# Shaping a nanobody against a siderophore-interacting protein

A tryptophan on a β-strand, close to the hydrophobic face of a helix, is the landmark of this site. The target is a siderophore-interacting protein C-terminal domain-containing protein from Actinomycetes, and the binder is a nanobody.

Target sequence: MGSKFRLPDPLPSEFIIFGDTASLSAINSLLDAIGDTPARVWLEWQRESDRDIPVHVSDTVTVTWLERINDGQLLREIAEQITCPPGAFAWVGCDGLTTRSIMQTIRGRHALPKTSIKAQAYWK

Starting nanobody: QVQLVESGGGLVQTGDSLRLSCAASGRTSSLDIMGWFRQAPGKERELVAAILVIISRTYYADFAKGRFTISRDNAKNMLYLRMSSLKPEDTAVYYCAATREGRFIGEPGSYDYWGQGTQVTVSS

Numbering is sequential along each chain, with no antibody scheme applied. The nanobody's CDR2 faces that tryptophan, W42, and the target helix bearing L74, I78 and Q81. CDR1 and CDR3 meet the target's V61–L66 strand, and CDR3 also reaches the helix bearing R51.

Each mutant is compared with the parent sequence, the best design so far. All structures and outcomes are computed, so experiments might disagree.

## I54F

In CDR2, I54 nestles against the target's W42, I78, Q81 and I82. How does phenylalanine fare there?

Prediction: The mutant scores far below the parent sequence. It cannot be placed reliably on the target, perhaps because a rigid ring fits poorly between tryptophan and helix.

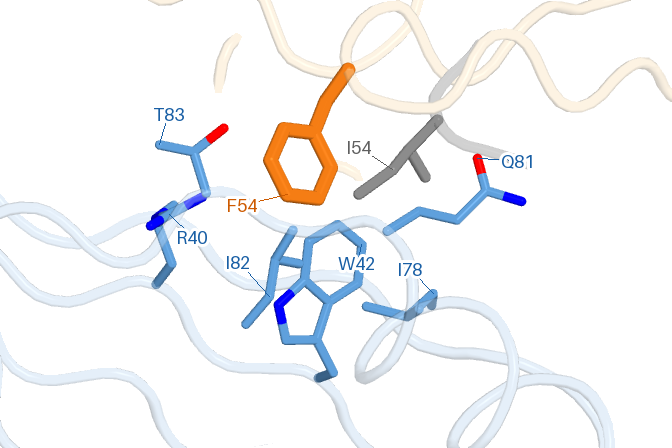
I54F, with the old side chain in gray, the new one in orange and target residues, including W42, I78 and I82, in blue. These views use one predicted model apiece and draw its polar contacts as dashes; the text goes by what most predictions agree on, which may be fewer bonds.

## I54Y and R103G

Tyrosine takes the same isoleucine's place, while CDR3's R103, which grazes target R51 and W65, becomes glycine. What follows?

Prediction: Predicted affinity falls sharply, and no dependable binding mode emerges. Another ill-fitting ring at 54 is plausible, although the glycine may contribute.

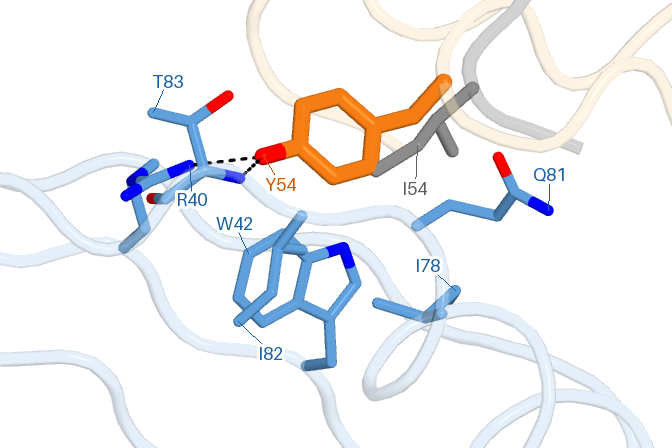
I54Y among target W42, I78, Q81 and I82.

## I54Y and R57A

What if the tyrosine beside target W42 is paired with alanine at R57, a CDR2 residue resting on target L74?

Prediction: The pair is computed to be strongly unfavorable. Its placement is uncertain, but crowding at 54 could be compounded by lost packing at 57.

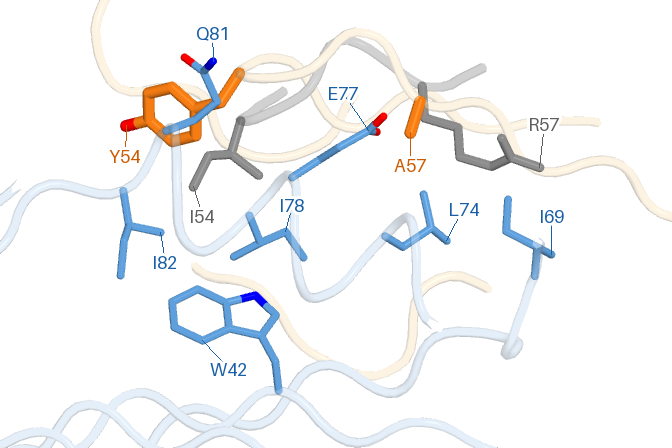
I54Y and R57A with target W42, L74 and I78.

## R103W

The binder's R103 only brushes target R51 and W65. What does tryptophan's broad surface do here?

Prediction: This substitution is predicted to impair binding severely. No trustworthy complex results, and the arginine's light contacts do not explain so large an effect.

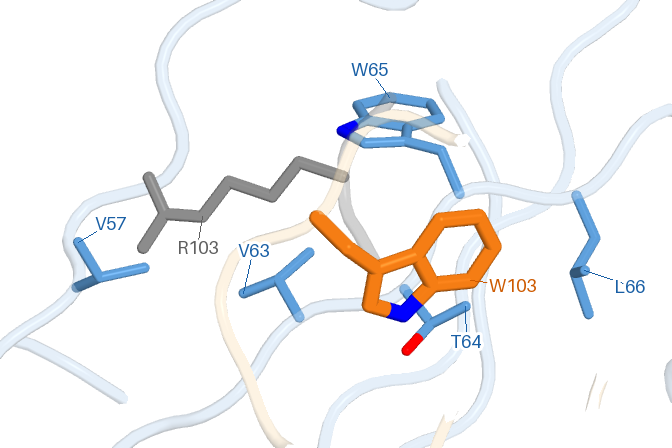
R103W overlaid on the parent's pose, near target V63, T64 and W65.

## G102N and F104M

In CDR3, G102 skims target V63, T64 and W65, and F104 leans on target R51. How do asparagine and methionine compare?

Prediction: They score below the parent sequence, with no clear docking position. Losing glycine's flexibility could matter, as could removing a ring from beside the arginine.

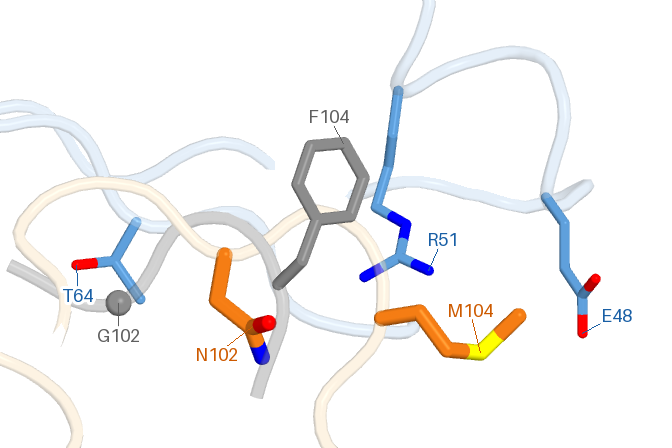
G102N and F104M with target E48, R51 and T64.

## F104P

What happens when the binder's F104, lying against target R51, becomes proline?

Prediction: Predicted affinity falls steeply, leaving the contacts unresolved. Proline restricts the backbone and has little reach, so it may both distort CDR3 and abandon R51.

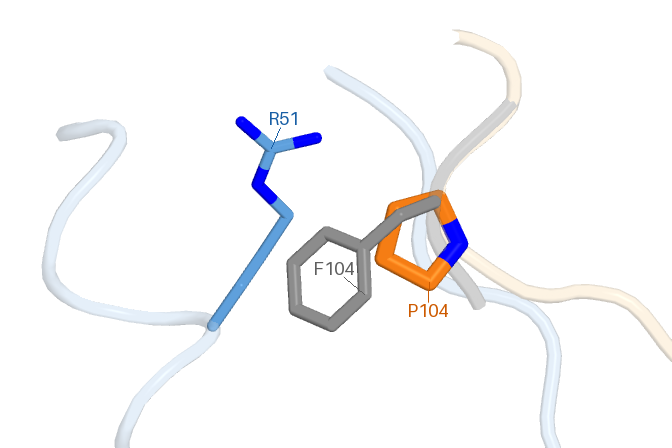
F104P overlaid on the parent's pose beside target R51.

## Y59Q and F104G

CDR2's Y59, at the fringe of target L66 and L74, becomes glutamine, and F104, against target R51, becomes glycine. Which way does the design move?

Prediction: The combination is computed to be unfavorable. The binding geometry is doubtful, though removing both rings probably costs packing surface.

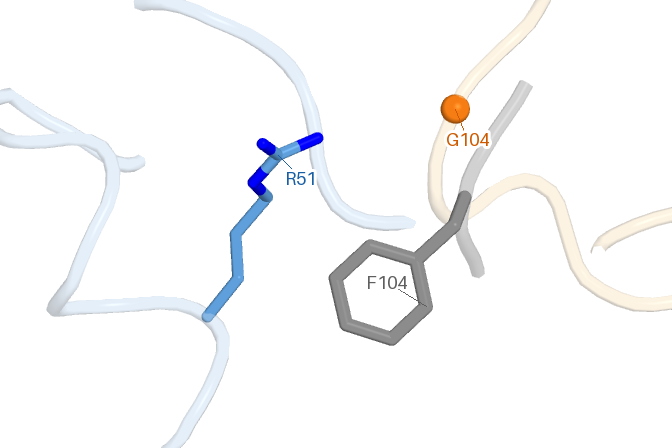
F104G next to target R51.

## Y59V

The binder's Y59 makes only glancing contact with target L66 and L74. Does valine suit these leucines?

Prediction: Valine scores far below tyrosine and yields no reliable complex. The faint contacts do not account for this; the tyrosine may help support the nanobody's own loops.

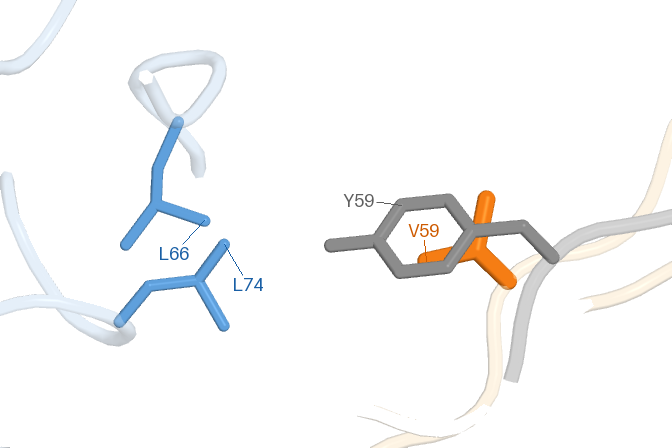
Y59V with target L66 and L74.

## I54D and G102S

Aspartate replaces I54 in the target's W42 patch, and serine replaces G102 alongside target V63–W65. How are these polar groups received?

Prediction: They are predicted to impair binding greatly, and the nanobody's position becomes uncertain. Burying a charge among hydrophobic side chains is a likely cost, though the serine's share is unknown.

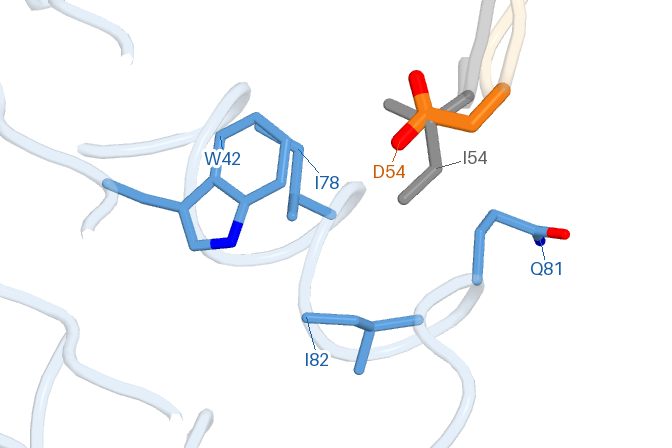
I54D overlaid on the parent's pose, among target W42, I78, Q81 and I82.

## L52F and I55L

In CDR2, L52 just reaches target L66, while I55 sits against target E77, I78 and Q81. What comes of reshaping both while keeping them hydrophobic?

Prediction: The mutant scores far below the parent sequence, without a credible docking position. Shape seems to matter as well as hydrophobicity, but either substitution could be responsible.

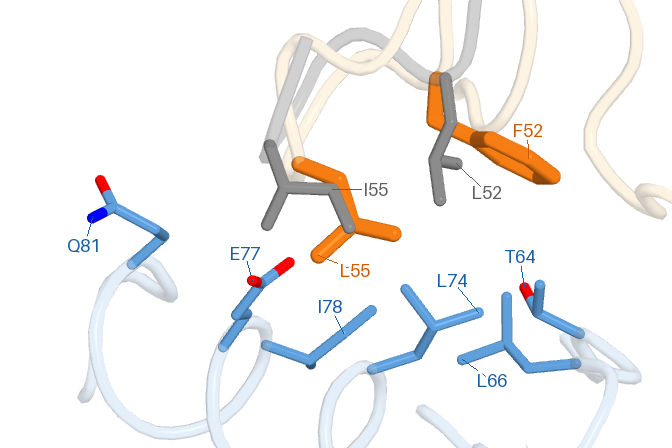
L52F and I55L with target L66, E77, I78 and Q81.

## E101N

CDR3's E101 rests against target T62. What does a shorter, uncharged asparagine offer?

Prediction: Predicted affinity rises, and this mutant becomes the parent sequence. N101 keeps the T62 contact and hydrogen-bonds to the backbone of target V63, while the binder's L52 settles onto target L66. An amide can donate a hydrogen bond where a carboxylate cannot, which probably suits an exposed strand.

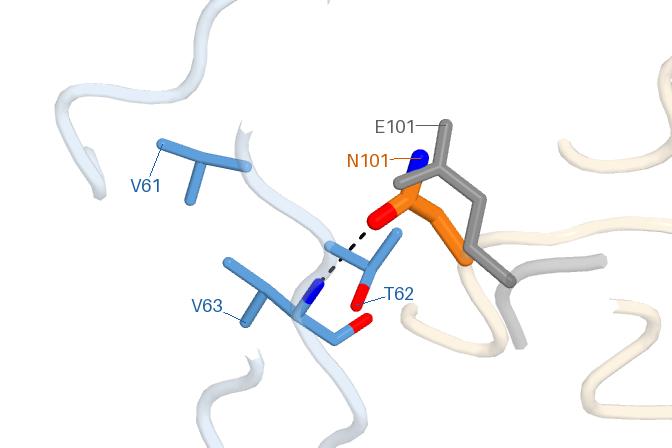
E101N beside target V61, T62 and V63.

## N101Y and F104Q

The new N101, touching target T62 and bonded to V63, becomes tyrosine, and F104, on target R51, becomes glutamine. What does trading rings and amides bring?

Prediction: The trade is computed to be unfavorable. Y101 still touches T62 but lacks the hydrogen bond, and Q104 hardly reaches R51. Both losses may count.

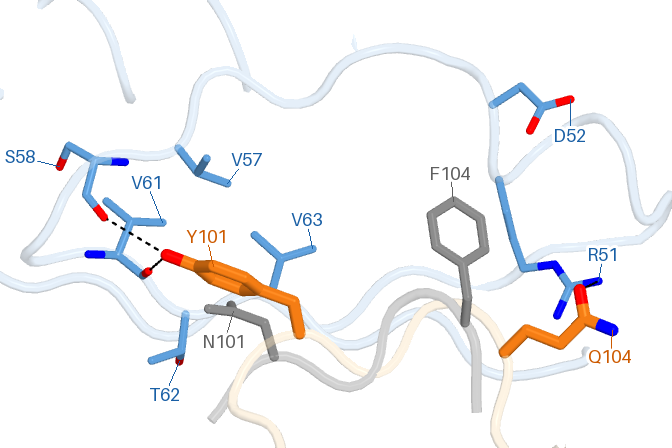
N101Y and F104Q with target R51, T62 and V63.

## R57Y

The binder's R57 lies against target L74. How does tyrosine perform in its place?

Prediction: It is predicted to improve binding and is carried forward. Y57 covers target I69 as well as L74, suggesting that a ring makes good use of this hydrophobic surface. In CDR3, R103 gains a backbone hydrogen bond with target W65, and F104 now presses against that tryptophan.

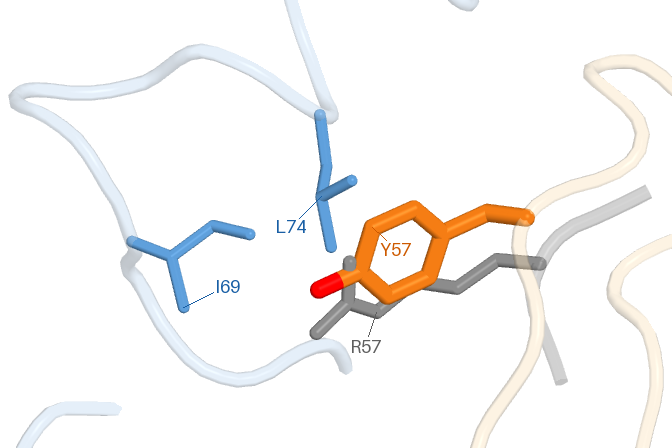
R57Y with target I69 and L74.

## D32N and Y57K

CDR1's D32, hydrogen-bonded to target T64, becomes asparagine, while Y57, on target I69 and L74, becomes lysine. Where does the balance lie?

Prediction: The mutant scores above the parent sequence, and both substitutions stay. N32 keeps the T64 bond and adds contact with target W42, against which I54 also gains packing. K57 retains only L74. Backbone pairing with target V63 and W65 shifts from the binder's R103 to G102, and F104 leaves W65. A neutral amide may sit more comfortably beside W42 than a charge does, but neither substitution is tested alone.

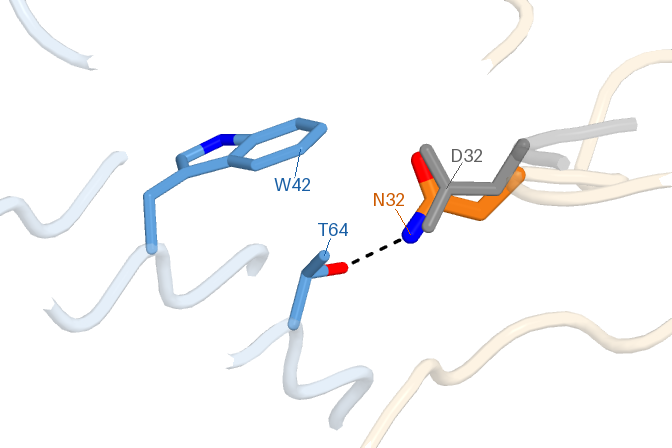
D32N with target W42 and T64.

## G102V and F104R

The binder's G102 now pairs with the backbone of target V63 and W65, and F104 still leans on target R51. What do valine and arginine change?

Prediction: Together they are computed to be favorable, and both enter the parent sequence. V102 preserves the pairing and adds contact with target T64. R104 stays against R51, hydrogen-bonds to the backbone of target E48 and forms a salt bridge with target D52.

Valine's preference for strand conformations and the arginine's new partners plausibly outweigh the costs: like charges sit close at R51, N32 loses its packing on target W42, and R103 loses its packing on target W65.

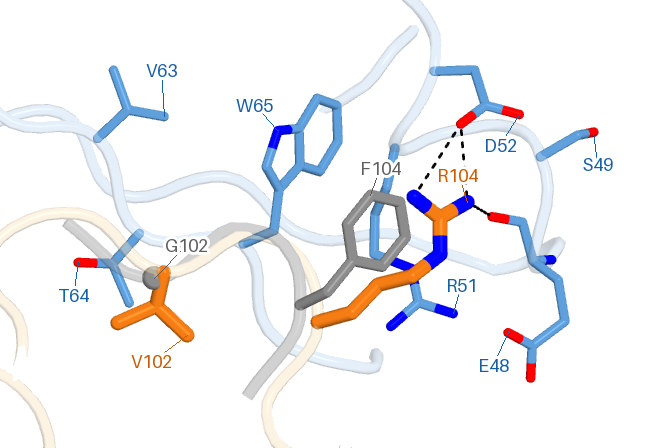
G102V and F104R with target E48, R51, D52 and T64.

## I54L and R103Y

Leucine replaces I54 against target W42, I78, Q81 and I82. Tyrosine replaces R103, now hydrogen-bonded to the backbone of target R51. What is the net effect?

Prediction: Predicted affinity is essentially unchanged, so the parent sequence stands. L54 loses W42 but holds the rest of the patch, and Y103 exchanges its hydrogen bond for packing on target V63 and W65. The binder's N101 gains packing on V63, while N32 loses its bond to target T64. Gains and losses may simply cancel.

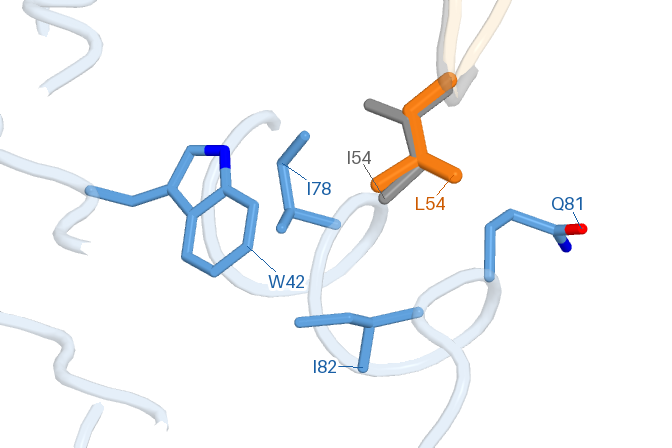
I54L among target W42, I78, Q81 and I82.

## K57M and V102Y

The binder's K57 touches target L74, and V102 rests on target T64 while pairing with the strand. How do methionine and tyrosine fare?

Prediction: The pair is computed to be highly unfavorable, and no convincing complex forms. A bulky ring at 102 might pry the paired backbones apart, although the methionine cannot be ruled out.

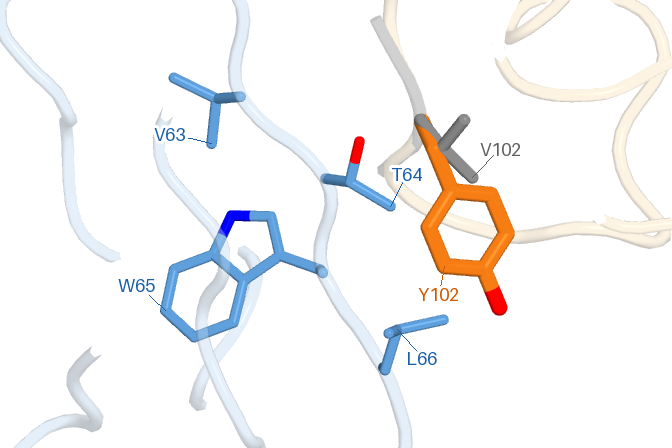
V102Y overlaid on the parent's pose, along target V63, T64, W65 and L66.

## V102M and R103D

What if V102, on target T64, becomes methionine, and R103, bonded to the backbone of target R51, becomes aspartate?

Prediction: The mutant scores below the parent sequence. M102 keeps valine's contacts, D103 makes a backbone hydrogen bond with R51, and the binder's N32 and N101 gain packing on target W42 and T62, respectively. The contacts therefore do not explain the decline. Methionine's flexibility, or a new negative charge near an acidic helix, might.

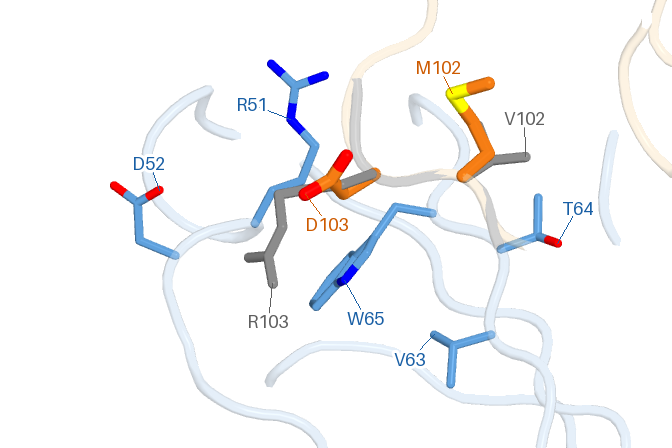
V102M and R103D with target R51, D52, T64 and W65.

## The resulting design

The best design overall is the one reached with G102V and F104R. It carries D32N, R57K, E101N, G102V and F104R, and it scores far above the starting nanobody, with a confidently predicted interface.

Final sequence: QVQLVESGGGLVQTGDSLRLSCAASGRTSSLNIMGWFRQAPGKERELVAAILVIISKTYYADFAKGRFTISRDNAKNMLYLRMSSLKPEDTAVYYCAATRNVRRIGEPGSYDYWGQGTQVTVSS

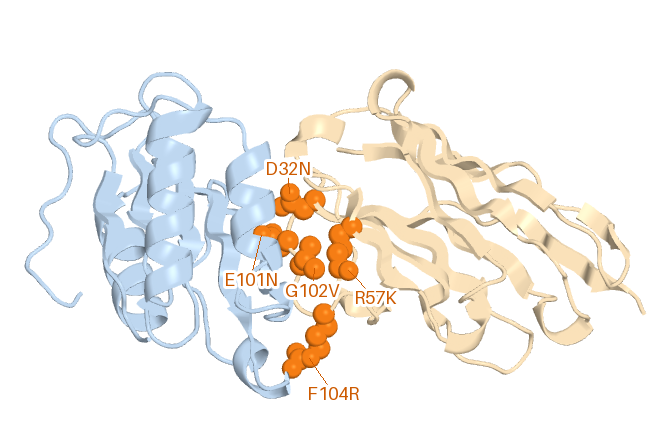
The whole final complex, with the target in pale blue, the binder in pale orange and side chains that differ from the start as orange spheres.

## What this target wants from a binder

Around the target's W42 and neighboring helix, the predictions favor branched aliphatic side chains: isoleucine at binder positions 54 and 55, with L52 on target L66 and Y59 retained nearby. Leucine at 54 appears tolerable, at least alongside R103Y. Position 57 seems to need enough reach to lie on target L74, which tyrosine and lysine both provide.

Along the target strand, they favor hydrogen bonds from compact, neutral residues: N32 to target T64, N101 to the V63 backbone, and the backbone of V102 to V63 and W65. At the charged helix, they favor arginines, with R103 bonding to the backbone of target R51 and R104 engaging E48 and D52.

The predictions argue against phenylalanine at 54, valine at 59, tryptophan at 103 and proline at 104, each tested alone. Tyrosine or aspartate at 54 and tyrosine at 102 also look best avoided, though that evidence comes only from paired substitutions.